# Mutating a nanobody against a UBC core domain

The target was a eukaryotic protein containing a UBC core domain, the fold of ubiquitin-conjugating enzymes. The binder was a 125-residue nanobody, numbered sequentially rather than by an antibody scheme.

Target sequence: MRHWTGTIIGPPNTVHDGRIYTLKIYCDENYPNKPPQVRFETRVAMNGVSDTGVVDLQRFPLLASWNREDTMEKVLVVLRREMASPANRKLPQPQEGTIY

Starting nanobody: EVQLVESGGGLVQPGGSLRLSCAASGFTLSNYFMAWFRQAPGKEREGVSGIIIITGYTYYADSVKGRFTISSDNAKNTVYLQMNSLRPEDTAVYYCARAPVYQGVVLYNGDTVYWGKGTLVTVSS

In silico complex, binder last:
């Protein structure tokens, strides 16, 4: 199966608190040797996520040098952690629950 | 053996209410993200509401916020969805789901999440 669904529970003490984000993750037979493609379905404003929801893994230091020990789960954990970073934690957000 | 059994669906007029139940067996709710999803004809399954049992943290999709309430009864090992002010667009098969929570995230595909059989909710005049 090459399609996965991810869910991120918005971290506490951020503007994301109380929000649920759904993501689509696509990988081919080269995973985990090559990184997955990751896209938010739920709208979010954060550094490293495009205006169509596409996640640019190069914008996240822990994911930028992808190696075969990295996982789709780690991608979600890193994204959630970055929501709480100073750059993102108070960043004005789209209407909760809207999708791309 | 793990089972999720949904009940409480049916035909209801717009503006009406229904309470869905998800009876869990074979595991204790406390270690899980428990959620309601729905699938309308011709659409992909979408998240409606969820609860992290151990923290009490709840989620609602914007389309149902203020009208639906998720809750649990640990003594009965059961999760509920109270649906008020129902609209025709709420018509769908509603599924209970269980997924493990790791560091505030959930990752799943059709093989890794445990789904109930679903219960049909029809909102129509």
């Amino acid at each position: 199966m090459r399609h996965w669904t991810g869910t991120i529970i918005g971290p506490p003490n951020t503007v994301h608190d109380g929000r649920i984000y759904t993501l689509k993750i696509y990988c081919d037979e080269n995973y985990p040797n090559k990184p997955p493609q990751v896209r938010f379905e739920t709208r979010v404003a954060m550094n490293g996520v495009s205006d169509t929801g596409v996640v640019d893994l190069q914008r996240f230091p822990l994911l930028a040098s992808w190696n075969r020990e990295d996982t789709m789960e780690k991608v979600l954990v890193v994204l959630r952690r970055e929501m709480a970073s100073p750059a993102n934690r108070k960043l004005p957000q789209p209407q909760e629950g809207t999708i791309y | 053996e793990v089972q999720l059994v949904e009940s409480g669906g049916g035909l209801v007029q717009p503006g009406g209410s229904l309470r869905l139940s998800c009876a869990a067996s074979g595991f204790t709710l406390s270690n899980y993200f428990m959620a309601w999803f729905r699938q309308a004809p011709g659409k992909e399954r979408e998240g409606v509401s969820g609860i992290i049992i151990i923290t009490g943290y709840t989620y609602y999709a914007d389309s149902v916020k203020g009208r639906f309430t998720i809750s649990s009864d640990n003594a009965k090992n059961t999760v509920y969805l109270q649906m008020n002010s129902l609209r025709p667009e709420d018509t769908a098969v509603y599924y209970c789901a269980r997924a493990p929570v790791y560091q505030g995230v959930v990752l799943y595909n059709g093989d890794t999440v445990y789904w109930g059989k679903g219960t049909l909710v029809t909102v129509s005049s």

The site comprised a target strand running through Trp4, Thr5, Gly6, Thr7, Ile8 and Ile9, a helix bearing Met72, Glu73, Leu76, Val77 and Arg80, and nearby residues including Gly18, Ile20 and Glu96. The nanobody's CDR3 loop paired with the strand and reached the helix, while CDR2 lay against the target's Ile9 and Ile20.

All structures and outcomes here are predictions, with no experimental measurements behind them. Each variant was compared with the baseline, the best design up to that point. Mutated residues always belong to the nanobody.

## Variant 1

Threonine went in place of Val106, and asparagine in place of Tyr108. The old residues lay against the target's Thr7 and Thr5, respectively, and paired with them through backbone hydrogen bonds.

Computed binding went down sharply, and no reliable binding geometry emerged. The more polar pair may have covered the strand poorly.

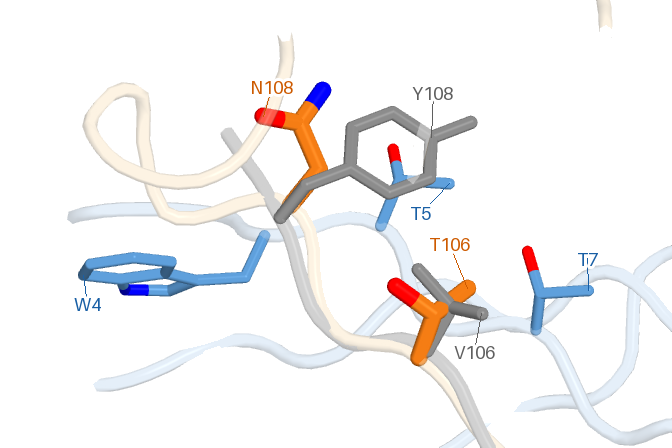
Thr106 and Asn108 near target Trp4, Thr5 and Thr7, with old side chains gray, new ones orange and target residues blue. Only one of the repeated predictions is pictured each time, with dashes for its possible hydrogen bonds; a bond that most other predictions lack is treated as absent in the text.

## Variant 2

This variant had phenylalanine in place of Tyr57, isoleucine in place of Val106 and tryptophan in place of Tyr108. Tyr57 had touched target Ile9 and hydrogen-bonded to the Gly18 backbone; the other two lined the strand.

It outperformed in silico and became the baseline. Phe57 made no lasting contact, but the strand pairing held, and Trp108 added contact with target Gly6 and a hydrogen bond to Thr7. Fuller coverage of the strand may have helped.

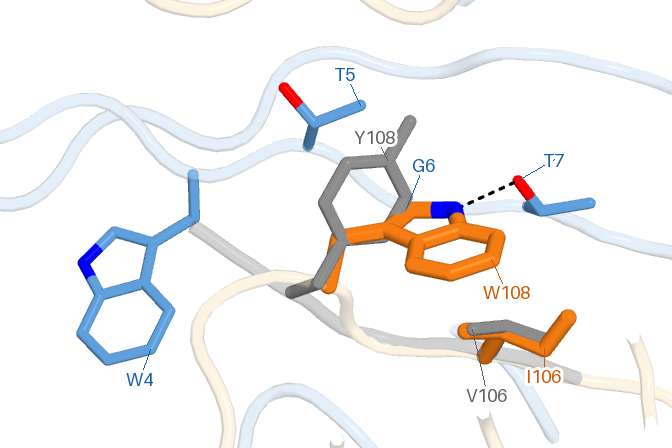
Trp108 and Ile106 beside target Trp4, Thr5, Gly6 and Thr7.

## Variant 3

Threonine was put in place of Asn31, which had no steady target contact, and valine in place of Ile52, which touched target Ile9.

The predicted effect was positive, and both mutations were carried forward. Thr31 stayed off the interface. Val52 still met Ile9, now joined by the nanobody's Val101, so the smaller side chain perhaps let the loops settle around it.

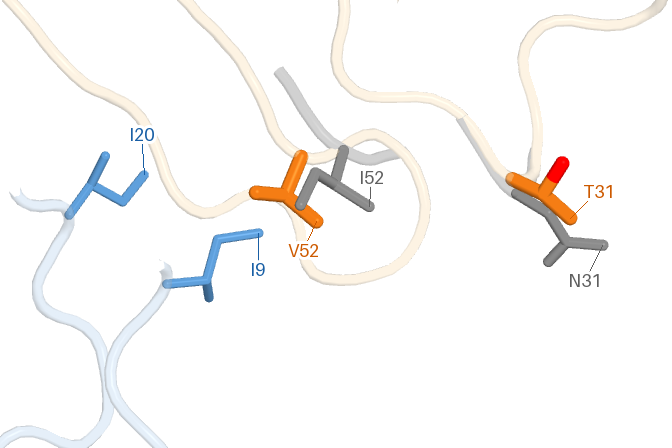
Val52 and Thr31, shown with target Ile9 and Ile20.

## Variant 4

Glycine went in place of Gln103, phenylalanine in place of Leu107 and serine in place of Asn109. On the target, Gln103 had touched Val77; Leu107 had met Trp4, Met72 and Glu73; and Asn109 had contacted Trp4 and the Thr5 backbone.

The variant was far inferior by the score and could not be placed with confidence. A more flexible loop or a bulkier residue at 107 could have been responsible.

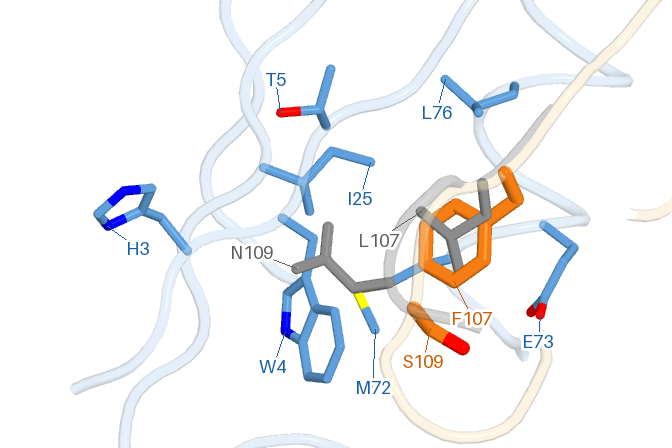
Phe107 and Ser109 near target Trp4, Thr5, Met72 and Glu73.

## Variant 5

The mutations were valine in place of Thr58, asparagine in place of Val101 and phenylalanine in place of Leu107. Thr58 had grazed target Ile20, Val101 had rested on Ile9, and Leu107 lay between strand and helix.

Computed binding fell steeply. Phe107 reached target Ile25 and Leu76 but left Trp4, Asn101 only brushed Ile9, and Val58 made no steady contact. Poorer nonpolar cover of Trp4 and Ile9 was a plausible cause.

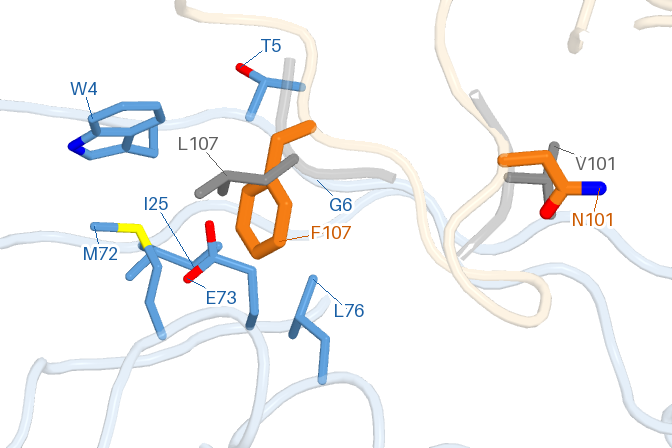
Phe107 and Asn101, shown with target Trp4, Ile25, Met72 and Leu76.

## Variant 6

Threonine stood in place of Trp108, which had spanned target Thr5 to Thr7, and aspartate in place of Gly110, which had skimmed Trp4.

This variant underperformed in silico. Thr108 kept the backbone pairing with Thr5 but lost tryptophan's other contacts, and Asp110 had no target partner. The lost coverage may have mattered in this setting.

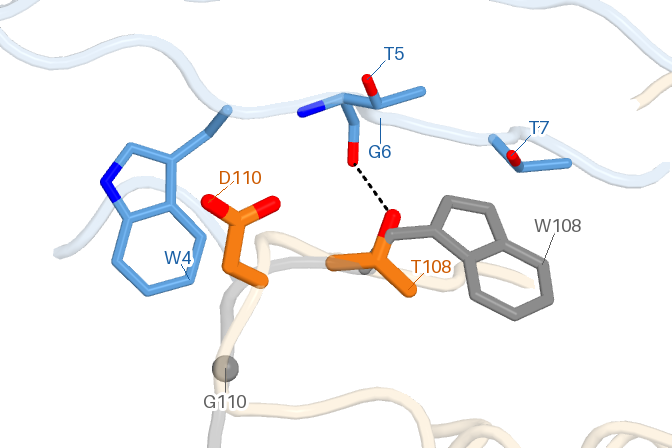
Thr108 and Asp110 beside target Trp4, Thr5, Gly6 and Thr7.

## Variant 7

Isoleucine went in place of Leu29, which lay off the interface, histidine in place of Trp108 on the strand, and aspartate in place of Gly110 near target Trp4.

The predicted effect was negative. His108 preserved the bonds to target Thr5 and Thr7 but missed Gly6, while Ile29 and Asp110 made no steady contact. The nanobody's Val52 and Val101 also left target Ile9, so the cost may have been distributed.

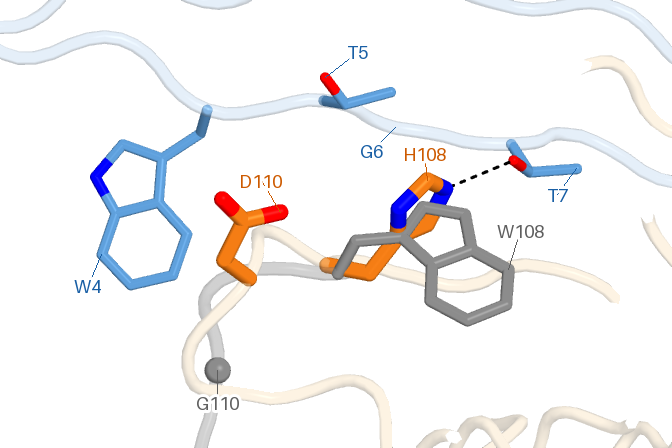
His108 and Asp110 beside target Trp4, Thr5, Gly6 and Thr7.

## Variant 8

This variant carried threonine in place of Val52, aspartate in place of Ile106 and threonine in place of Leu107. The old residues had touched target Ile9, Thr7 and the Trp4–Met72 region, respectively.

It underperformed badly in silico, with no dependable pose. All three mutations made nonpolar contacts polar, and burying polar groups without partners is generally costly.

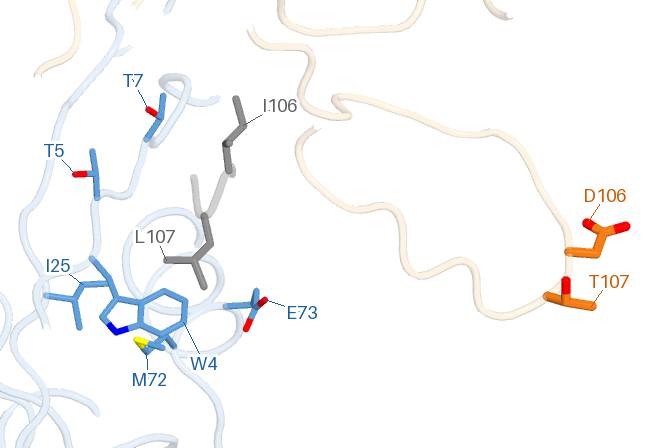
Thr107 and Asp106, overlaid on the baseline's pose near target Trp4, Thr7 and Met72.

## Variant 9

CDR3 received leucine in place of Tyr102, isoleucine in place of Gly104, tyrosine in place of Trp108 and glutamine in place of Asn109. Tyr102 had touched target Val77, Gly104 had paired with the Ile9 backbone, and the other two lay by Thr5 and Trp4.

By the score it was much inferior, and its placement was uncertain. Tyrosine had served at 108 originally, so crowding at 104 seemed a likelier cause.

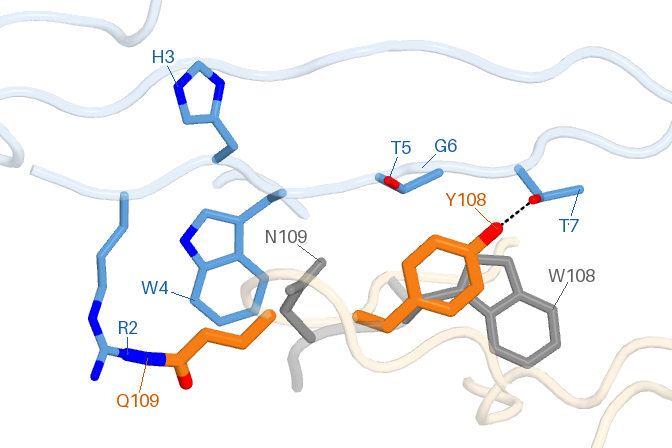
Tyr108 and Gln109 along target Trp4, Thr5, Gly6 and Thr7.

## Variant 10

Arginine went in place of Thr58, leucine in place of Ala99, aspartate in place of Tyr102 and threonine in place of Trp108. Thr58 had grazed target Ile20, Ala99 had no steady contact, Tyr102 had touched Val77, and Trp108 had covered the strand.

The variant was superior by the score and became the baseline. Arg58 brushed target Gly18, Leu99 made no steady contact, Asp102 sat near the like-charged Glu73, and Thr108 kept only its backbone pairing. Phe57 gained contact with target Ile9 and Ile20, and Lys65 formed a salt bridge with Glu96. Those gains had also appeared in variant 6, so the contacts did not explain the improvement.

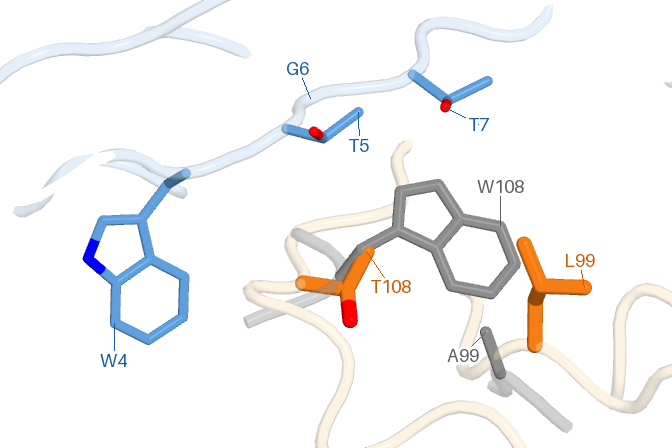
Thr108 and Leu99, shown with target Trp4, Thr5, Gly6 and Thr7.

## Variant 11

The mutations were tyrosine in place of Phe57, tryptophan in place of Tyr59, alanine in place of Gly104 and proline in place of Asn109. Both old aromatics had touched target Ile20, Gly104 had paired with Ile9, and Asn109 had met Trp4.

The predicted effect was strongly negative, leaving no trustworthy pose. Alanine and proline both restrict the backbone and may have distorted CDR3.

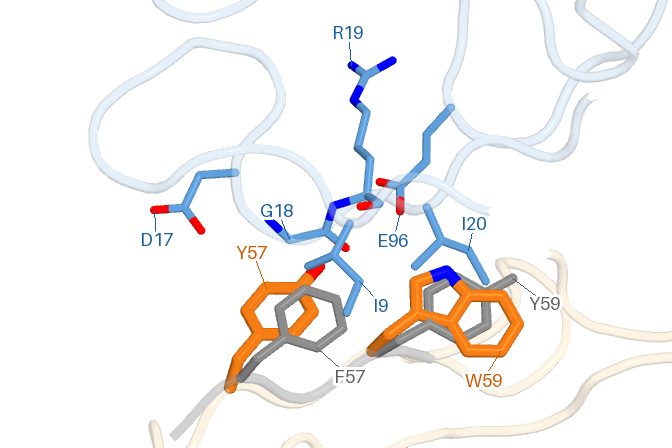
Tyr57 and Trp59, overlaid on the baseline's pose near target Ile9, Gly18 and Ile20.

## Variant 12

Leucine was put in place of Thr55, and aspartate in place of Gly110. Neither old residue had a steady target contact.

Computed binding was essentially unchanged, and the baseline stayed. Leu55 only grazed target Ile9 and Asp110 remained free, suggesting that both positions were peripheral.

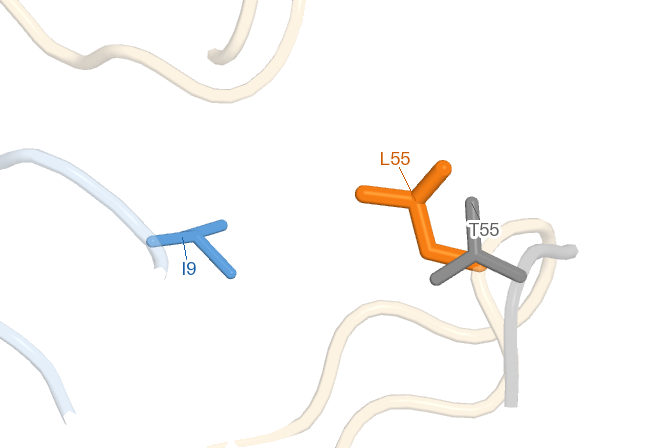
Leu55 near target Ile9.

## Variant 13

Leucine went in place of Phe57, alanine in place of Asp102, serine in place of Val105 and aspartate in place of Asn109. Phe57 had covered target Ile9, Gly18 and Ile20, Asp102 lay near Glu73, and Asn109 touched Trp4. Val105 had nestled among Ile8, Leu76, Val77 and Arg80.

Computed binding dropped greatly, and no convincing complex formed. Serine probably filled valine's largely hydrophobic niche poorly, though the other mutations could have contributed.

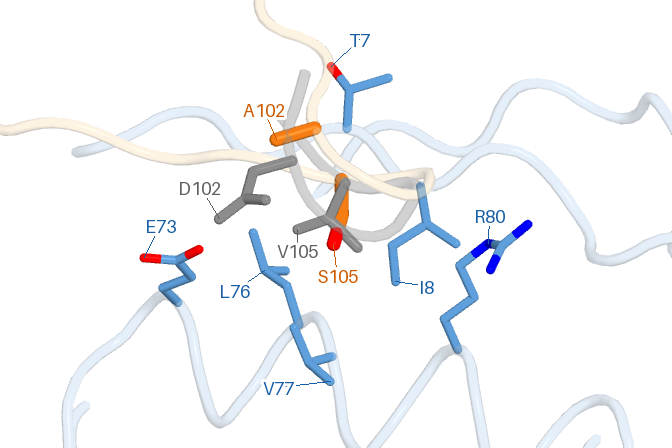
Ser105 and Ala102 near target Ile8, Glu73, Leu76, Val77 and Arg80.

## Variant 14

This variant had histidine in place of Phe57, arginine in place of Val105 and tyrosine in place of Leu107. Phe57 had covered target Ile9 and Ile20, while Val105 and Leu107 both met the helix at Leu76.

It was far inferior by the score, with an unresolved binding mode. The larger CDR3 side chains may not have fitted, and Arg105 risked repulsion from target Arg80.

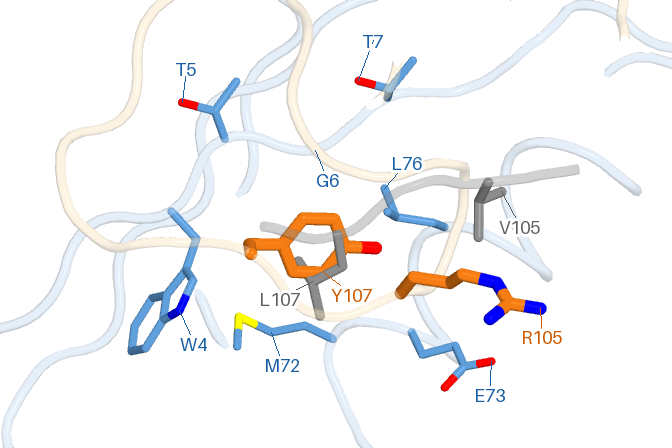
Tyr107 and Arg105 near target Trp4, Met72, Glu73 and Leu76.

## Variant 15

Aspartate stood in place of Gly104, and leucine in place of Thr108. The old residues had paired with the backbone of target Ile9 and Thr5, respectively.

The variant underperformed heavily in silico and had no credible pose. Position 108 had accepted varied side chains, so suspicion fell on the loss of glycine.

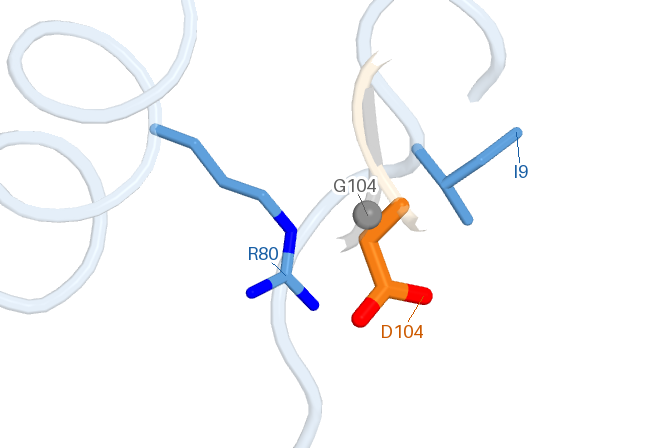
Asp104 near target Ile9 and Arg80.

## Variant 16

Methionine went in place of Gly104, the partner of target Ile9, and lysine in place of Leu107, which had touched Trp4, Met72, Glu73 and Leu76.

The predicted effect was large and negative, and the pose was undetermined. Methionine may have crowded the strand, while lysine would have brought charge into mostly nonpolar surroundings.

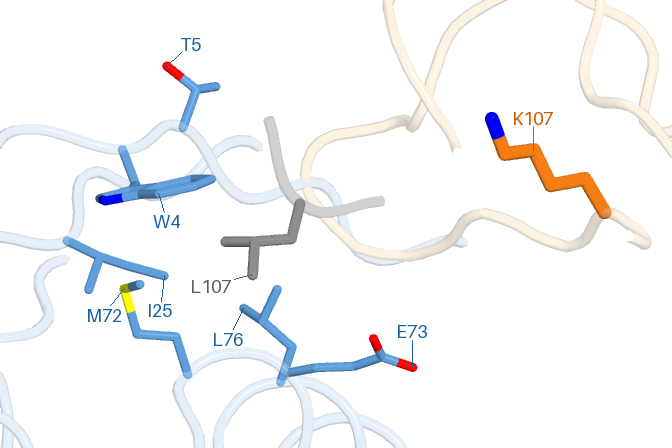
Lys107, overlaid on the baseline's pose near target Trp4, Met72, Glu73 and Leu76.

## What the target asked of a binder

Variant 10 was the best design, far superior to the start by the score, with a moderately confident predicted interface. It differed from the start by Thr31, Val52, Phe57, Arg58, Leu99, Asp102, Ile106 and Thr108.

Final nanobody: EVQLVESGGGLVQPGGSLRLSCAASGFTLSTYFMAWFRQAPGKEREGVSGIVIITGFRYYADSVKGRFTISSDNAKNTVYLQMNSLRPEDTAVYYCARLPVDQGVILTNGDTVYWGKGTLVTVSS

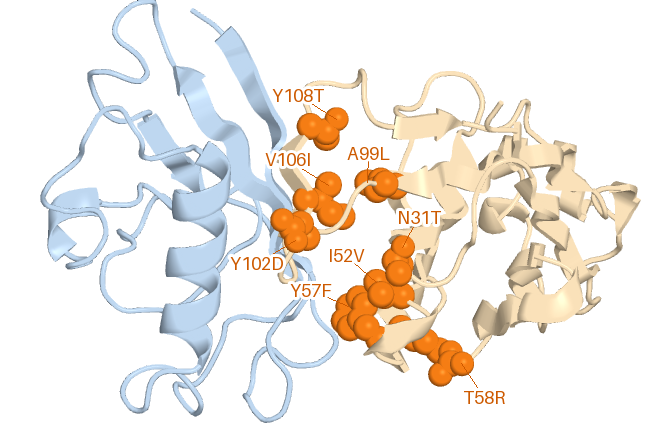
The final complex, with the target pale blue, the nanobody pale orange and side chains that differ from the start as orange spheres.

Because mutations came in groups, each position's preference remained an inference. The predictions favored a CDR3 whose residues 104, 106 and 108 paired with the backbone of target Ile9, Thr7 and Thr5. They favored glycine at 104, valine or isoleucine at 106, and the compact hydrophobic Val105 and Leu107 between strand and helix. Position 108 was more permissive, accepting tryptophan or threonine depending on context.

Around this core, the favored design kept the nanobody's Asn109 against target Trp4, aromatics at 57 and 59 over the Ile9–Ile20 patch, and Lys65 opposite Glu96. The predictions argued against any side chain at 104, polar or charged residues at 105 to 107, and aromatic bulk at 107.